Student: The target is an HxlR family transcriptional regulator from Bacteroidota.

Target sequence: MENNENCKIELDDIGFVLKVLGGKWKLYILTSLYFEKKRFKQLERDVIGISPKMLIKELKELEAVGIVNRHTINTVPITVEYSLTENGLTLKPILGQMKQWAVQFKQQLKSDNQ

Starting minibinder sequence: PTLAERIVEQFKGLTLEDAQLAAYDIFAVELMEALERMEAEGKSEEDKDRALDEMTAQLSKALPELKRIIAERDQ

This is the structural model for those sequences.
Amino acid sequence: MENNENCKIELDDIGFVLKVLGGKWKLYILTSLYFEKKRFKQLERDVIGISPKMLIKELKELEAVGIVNRHTINTVPITVEYSLTENGLTLKPILGQMKQWAVQFKQQLKSDNQ
Amino acid sequence: PTLAERIVEQFKGLTLEDAQLAAYDIFAVELMEALERMEAEGKSEEDKDRALDEMTAQLSKALPELKRIIAERDQ
């Protein structure tokens, strides 16, 4: 009973992480935005292989959960910029740890295959 | 008019690079607004996806079209 409740709560928390960060593209987008705010074309260039359609869908989801800001500037022609919210910036140390893990794990995979 | 025609008509003197940047930004604004509008109208996921494909095709066509139009202008 109590162990089942704790397991259920932990799976709900991981489920929320998947809702915010899940999918093929969201972590790439967030990583690109940690360096600086970006225009749409800059994001499309940074996230190798994403289509403009998919990028819009991903940005809409990230905006809806409050991780990404969209700022439309009435220049001529119009300009749109994307940046991380304060909440989005809190993910920086987490992404850093994920990067560190990936570097070490890839090295282990290369050693195991040699 | 096509997206490329709108850009060249409204923003005379743009370089190809700046016109293509404008195409991306206009696409992003218009696509996001269309998607928000369709969600407010209760459109199905299939209807929204079809509209996104159509607008994405406009962007894909605009990039080479801008190249042709601006090359002709600059001769």
């Amino acid at each position: 009973m109590e162990n089942n409740e704790n397991c259920k709560i932990e799976l709900d928390d991981i489920g929320f992480v998947l809702k915010v960060l899940g999918g093929k593209w969201k972590l790439y987008i967030l990583t690109s935005l940690y360096f600086e705010k970006k225009r749409f074309k800059q994001l499309e260039r940074d996230v190798i292989g994403i289509s403009p359609k998919m990028l819009i869908k991903e940005l809409k989801e990230l905006e809806a959960v409050g991780i990404v800001n969209r700022h439309t500037i009435n220049t001529v022609p119009i300009t749109v910029e994307y940046s991380l919210t304060e909440n989005g910036l809190t993910l920086k140390p987490i992404l850093g740890q994920m990067k560190q893990w990936a570097v070490q794990f890839k090295q282990q995979l290369k050693s195991d295959n040699q | 008019p096509t997206l490329a025609e709108r850009i060249v008509e409204q923003f005379k003197g743009l370089t190809l690079e700046d016109a293509q940047l404008a195409a991306y930004d206009i696409f992003a604004v218009e696509l996001m607004e269309a998607l928000e509008r369709m969600e407010a109208e209760g459109k199905s996921e299939e209807d929204k996806d079809r509209a996104l494909d159509e607008m994405t095709a406009q962007l894909s066509k605009a990039l080479p079209e801008l190249k042709r139009i601006i090359a002709e202008r600059d001769q």

Tutor: All structures and binding outcomes here are computed rather than measured, so they may be mistaken.

Student: The first round puts serine in place of Ala23, a residue in the binder's second helix with no steady target contact. Would this variant outcompete the starting design?

Tutor: No, it is predicted to lose, so the starting design remains the parent sequence. Serine finds no lasting partner either, and binder Asp25 loses its contact with target Thr79. Serine favors helices less than alanine does, which may unsettle this stretch.

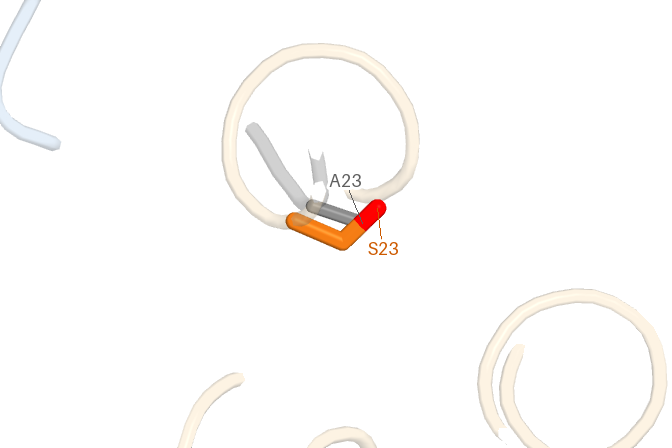
Serine in place of binder Ala23, with the old side chain gray and the new one orange; target residues, otherwise blue, are too distant to appear. Only one of the repeated predictions is pictured each time, with dashes for its possible hydrogen bonds; only those that persist from model to model count as bonds in the text.

Student: Binder Glu39 forms a salt bridge with target Lys60. With arginine in its place, which way does binding move?

Tutor: Downward, in the prediction. Arginine makes no steady contact, and two other links go: binder Val29 with target Ile78, and binder Glu36 with target Arg70. A positive charge probably suits the neighborhood of a lysine poorly.

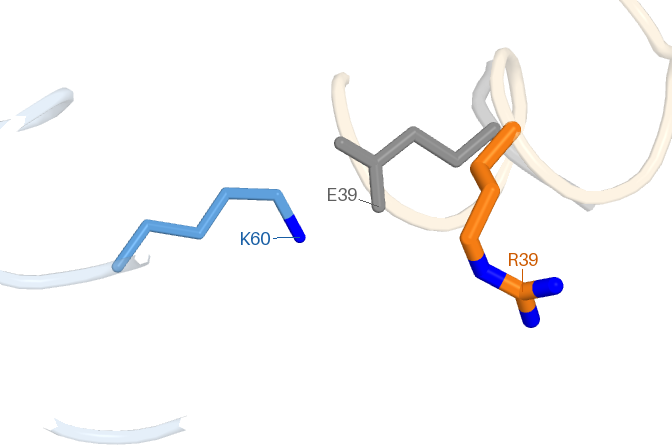
Arginine in place of binder Glu39, with target Lys60.

Student: Binder Tyr24 rests against target Phe40 and Lys41. If I introduce phenylalanine there, does binding go down?

Tutor: No, it is expected to hold steady, and tyrosine stays. Phenylalanine keeps both contacts and also touches target Glu44, suggesting that the ring matters more than the hydroxyl.

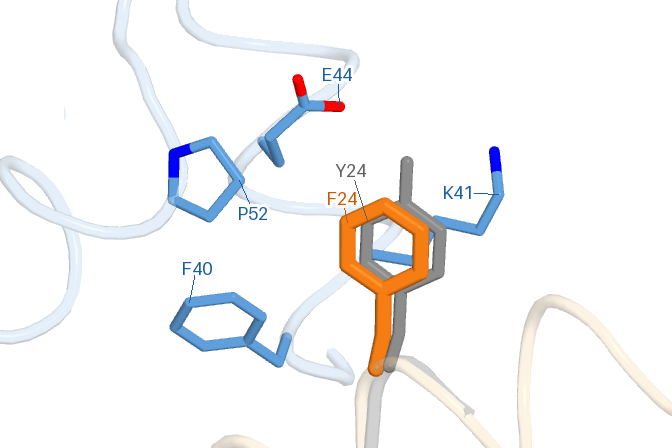
Phenylalanine in place of binder Tyr24, with target Phe40, Lys41, Glu44 and Pro52.

Student: Binder Val29 touches target Ile78. Could histidine in its place give a tighter hold?

Tutor: Yes, the modelled hold is tighter, and His29 joins the parent sequence. It still touches Ile78, while binder Phe27 and Leu52 both gain contact with target Ile56, although binder Asp53 loses its packing against target Lys53. The larger side chain may seat the helices more favorably.

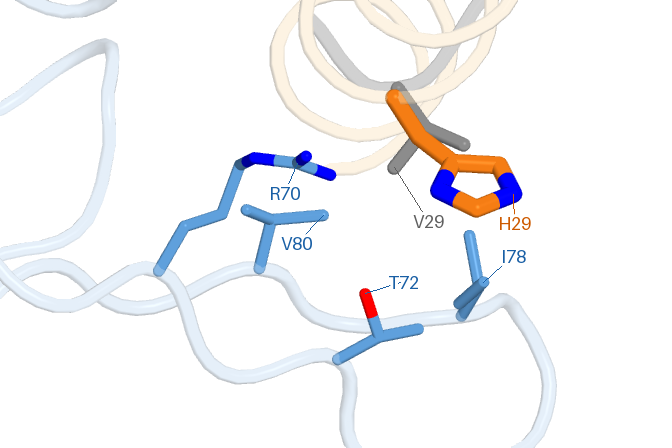
Histidine in place of binder Val29, with target Arg70, Thr72, Ile78 and Val80.

Student: Binder Met32 lies against target Lys60 and Arg70. Does leucine in its place leave binding unchanged?

Tutor: No, predicted binding falls sharply. Leucine keeps both partners and adds target Ile56, while binder Thr56 loses target Lys53. Those contacts hardly explain so large a drop; perhaps a branched side chain fits less comfortably than flexible methionine.

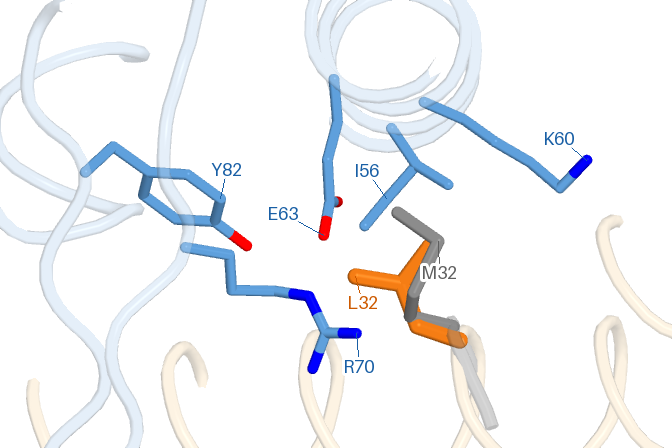
Leucine in place of binder Met32, with target Ile56, Lys60, Glu63, Arg70 and Tyr82.

Student: Binder Asp25 makes a salt bridge with target Arg39 and touches target Thr79. After a substitution to methionine, does binding go down?

Tutor: Yes, it is predicted to go far down. The variant cannot be placed reliably on the target, so its contacts are unknown. Uncharged methionine cannot replace the salt bridge, which is probably an anchor.

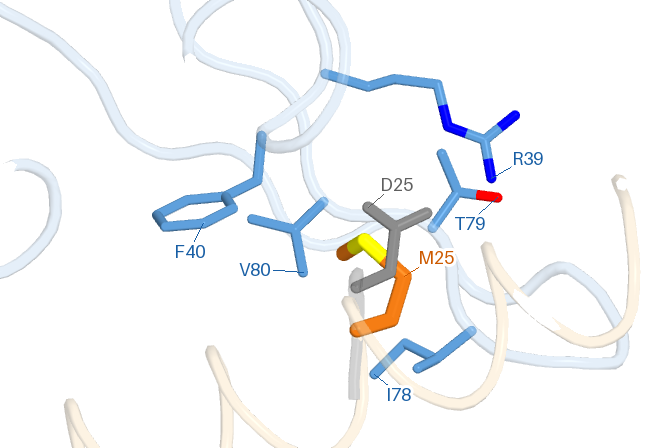
Methionine in place of binder Asp25, overlaid on the earlier pose, with target Arg39, Phe40, Ile78, Thr79 and Val80.

Student: Next is glutamine in place of binder Tyr24, whose ring meets target Phe40 and Lys41. Would it outcompete the parent sequence?

Tutor: No, it is expected to lose by a wide margin. Glutamine keeps Lys41 and hydrogen-bonds to target Glu44, but gives up Phe40. Among other shifts, binder Phe27 leaves target Pro52 and binder His29 leaves target Ile78. The polar bond apparently cannot make up for the aromatic packing.

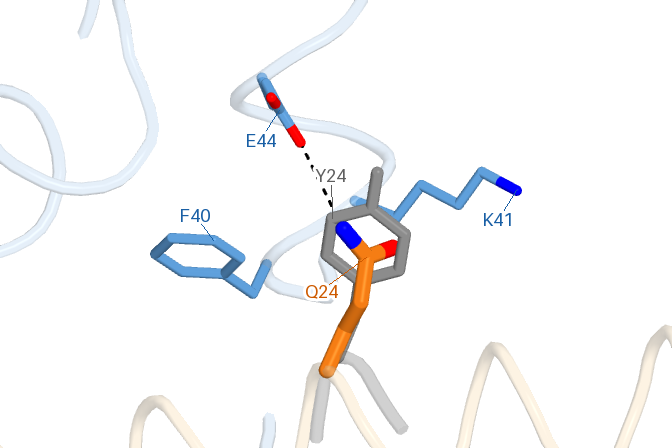
Glutamine in place of binder Tyr24, with target Phe40, Lys41 and Glu44.

Student: Binder Glu36 forms a salt bridge with target Arg70 but sits near the like charge of target Glu63. In which direction does alanine there take binding?

Tutor: Downward: computed binding deteriorates. Alanine has no steady target contact, and binder Glu33 pairs with Arg70 instead. The original bridge seems worth more than this replacement and the relief from repulsion together.

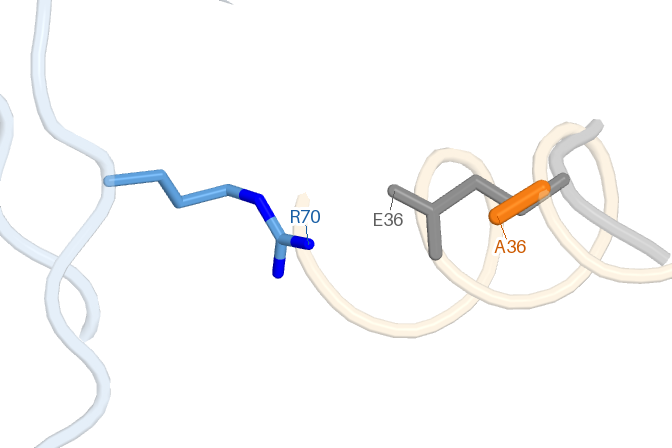
Alanine in place of binder Glu36, with target Arg70.

Student: Thr56, in the binder's third helix, touches target Lys53. If I put tyrosine there, does binding drop?

Tutor: Yes, the predicted drop is large. Tyrosine meets target Pro52 instead, and binder Leu59 loses its own contact with that proline. Contacts along the second helix shift too, so the bulky ring may be displacing a neighbor and disturbing the wider fit.

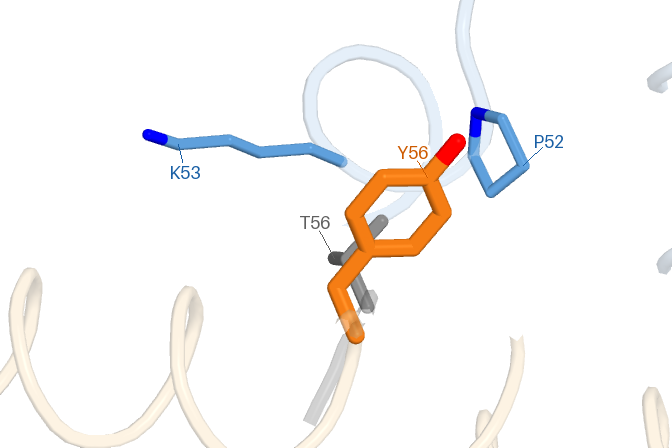
Tyrosine in place of binder Thr56, with target Pro52 and Lys53.

Student: Binder Ala22 sits against target Pro77. Could proline in place of that alanine tighten the hold?

Tutor: No, the modelled hold is much looser. The Pro77 contact survives and a few others appear, though binder Phe11 loses target Val76. The likelier cause is the backbone: proline lacks the amide hydrogen used in helical hydrogen bonds and may distort the second helix.

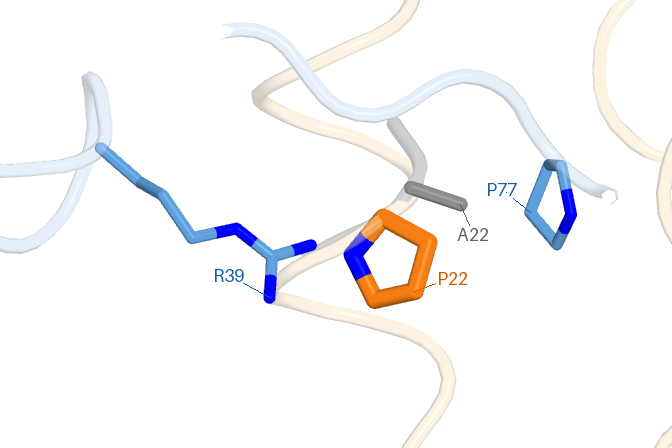
Proline in place of binder Ala22, with target Arg39 and Pro77.

Student: Binder Leu31 contacts target Ile56. Is binding unchanged with arginine in its place?

Tutor: No, it is predicted to fall steeply. Arginine still reaches Ile56, but binder Phe27 loses target Phe40 and Pro52, even as hydrogen bonds form elsewhere. A long, charged side chain probably disrupts this hydrophobic patch.

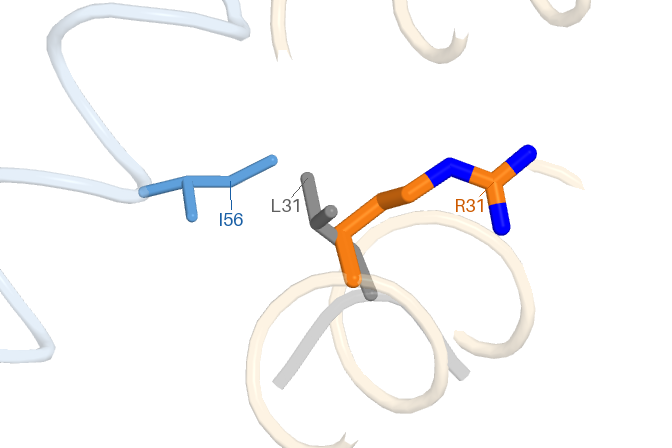
Arginine in place of binder Leu31, with target Ile56.

Student: Phe11, in the binder's first helix, touches target Val76 and Pro77. After a substitution to valine, does binding go down?

Tutor: No, predicted binding goes up instead, and Val11 is carried forward with His29. Valine touches only Pro77, but binder Gln20 and Leu21 gain target Lys41 and Gln42 respectively, and binder Asp25 hydrogen-bonds to the backbone of target Val80. Although binder Phe27 and Leu52 lose target Ile56, less bulk may let the binder settle better against the loop holding Pro77.

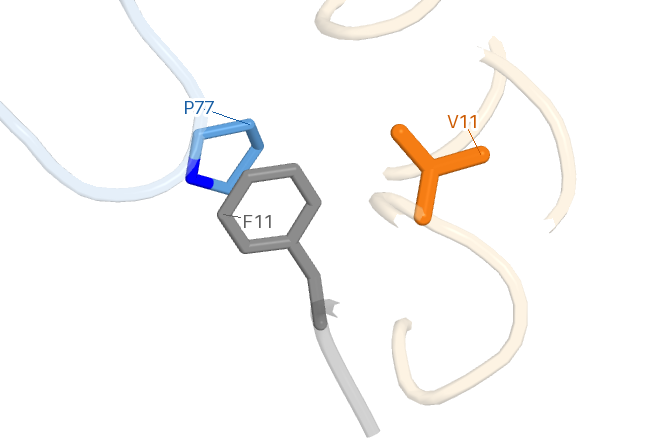
Valine in place of binder Phe11, with target Pro77 and the old binder overlaid on the new pose.

Student: Now histidine goes in place of binder Tyr24, still against target Phe40 and Lys41. Would that outcompete the parent sequence?

Tutor: Plausibly not; they are predicted to be evenly matched, so tyrosine remains. Histidine keeps both contacts and hydrogen-bonds to target Glu44. Glutamine makes such a bond too, so the feature shared by the tolerated residues seems to be an aromatic ring against Phe40.

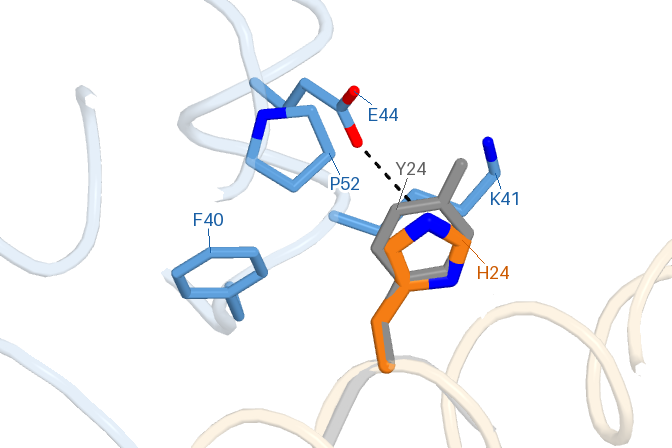
Histidine in place of binder Tyr24, with target Phe40, Lys41, Glu44 and Pro52.

Student: Ala4, in the binder's first helix, has no lasting target contact. Which way does binding move with arginine there?

Tutor: Neither way, as modelled, and alanine stays. Arginine also finds no partner, probably because this position lies outside the interface. Binder Leu21 loses target Gln42 at no evident cost.

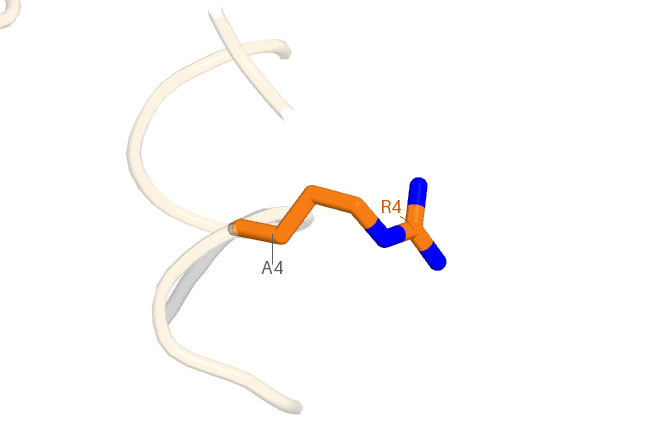
Arginine in place of binder Ala4, with no target residue near enough to show.

Student: If I introduce threonine in place of binder Leu31, which leans on target Ile56, does binding go down?

Tutor: No, it is predicted to rise, and Thr31 enters the parent sequence. Threonine only grazes Ile56, but binder Phe27 and Leu52 regain that residue, and binder Thr56 meets target Lys53. A smaller side chain may leave room for its neighbors to close in, which also fits the poor result with arginine.

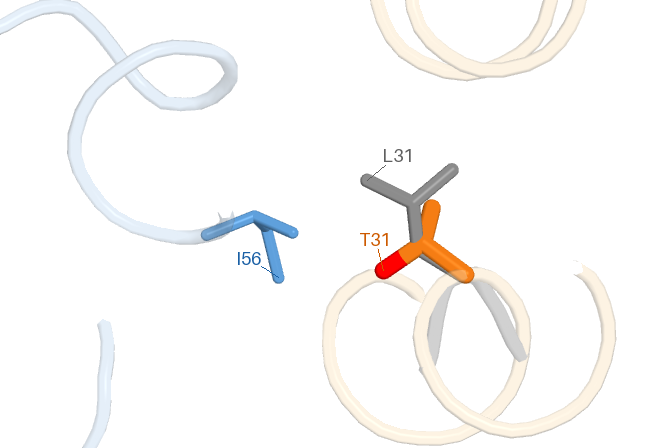
Threonine in place of binder Leu31, with target Ile56.

Student: Binder Ile26 touches target Pro77. Could valine in its place give a tighter hold?

Tutor: No, the computed hold stays similar, so isoleucine is retained. Valine just brushes target Pro77 and Ile78, suggesting that isoleucine's extra carbon contributes little.

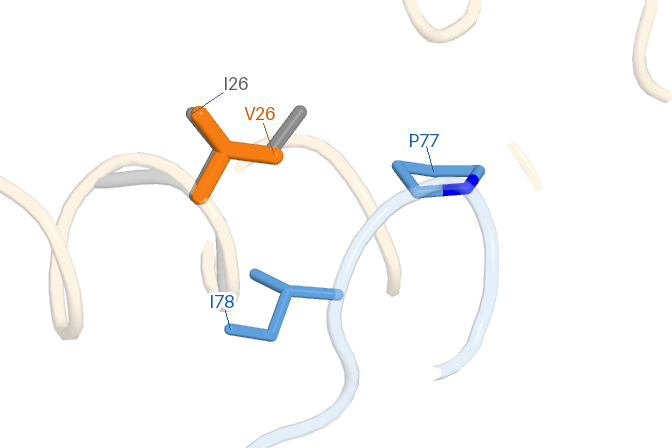
Valine in place of binder Ile26, with target Pro77 and Ile78.

Student: Does arginine in place of binder Met32, which lies along target Lys60 and Arg70, leave binding unchanged?

Tutor: Yes, it is about unchanged in the prediction, and methionine stays. Arginine keeps both contacts and forms a salt bridge with target Glu63, but brings its charge near Arg70, while binder Val11 loses target Pro77. These effects may cancel. Unlike leucine, arginine shares methionine's long, flexible reach.

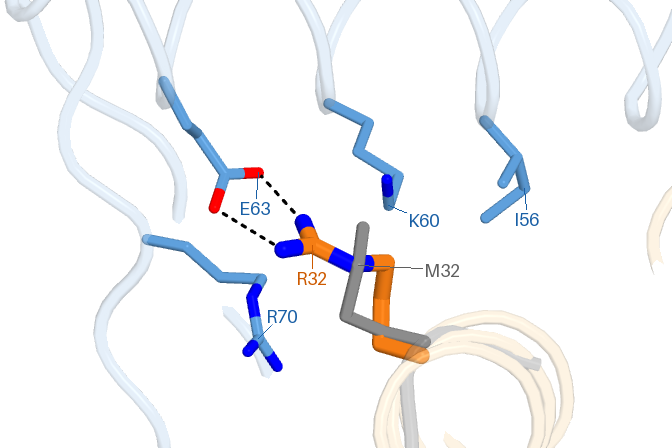
Arginine in place of binder Met32, with target Ile56, Lys60, Glu63 and Arg70.

Student: Binder Val11 rests on target Pro77. After methionine takes its place, does binding go down?

Tutor: Yes, it is expected to go down, so valine stays. Methionine keeps Pro77, and binder Gln10 gains target Val76 and Pro77, but binder Leu14 loses that proline. Since phenylalanine also trails valine, a compact side chain seems to fit better here.

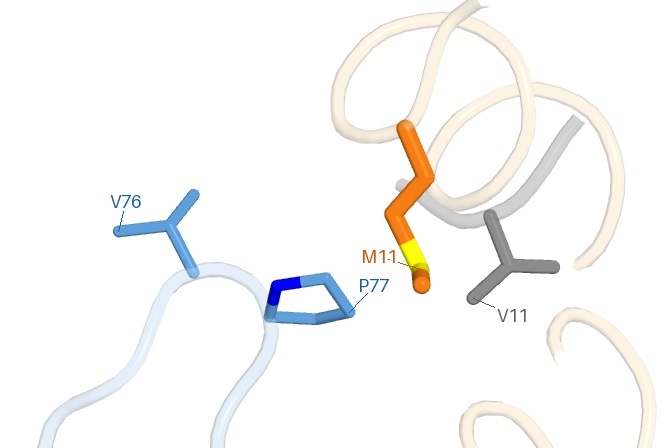
Methionine in place of binder Val11, with target Val76 and Pro77 and the old binder overlaid on the new pose.

Student: Which design comes out best overall?

Tutor: The one with valine in place of Phe11, histidine in place of Val29 and threonine in place of Leu31. It is predicted to bind far better than the starting design, and its interface is modelled with confidence.

Final sequence: PTLAERIVEQVKGLTLEDAQLAAYDIFAHETMEALERMEAEGKSEEDKDRALDEMTAQLSKALPELKRIIAERDQ

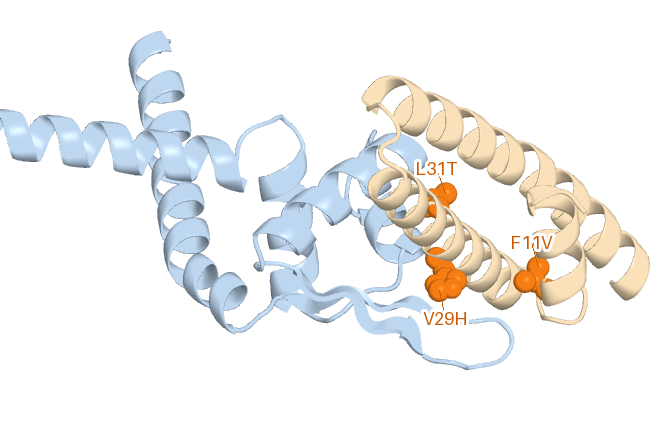
The final complex, with the target pale blue, the binder pale orange and the side chains that differ from the start as orange spheres.

Student: What does this target want from a binder?

Tutor: The predictions favor acidic side chains facing the target's basic ones: binder Asp25 with target Arg39, Glu36 with Arg70, and Glu39 with Lys60. Binder Asp49 and Asp53 also pair with target lysines, though no substitution tests them.

They also favor an aromatic ring at binder position 24 against target Phe40, with binder Phe27 spanning target Phe40, Pro52 and Ile56. Histidine suits position 29 beside target Ile78, and position 32 prefers a long, flexible side chain along target Lys60 and Arg70. Compact residues do best at binder positions 11 and 31, apparently by letting their neighbors pack.

In the binder, the predictions disfavor proline at 22, serine at 23, glutamine at 24, arginine at 31, leucine at 32 and tyrosine at 56, as well as giving up the tested salt bridges, above all that of Asp25.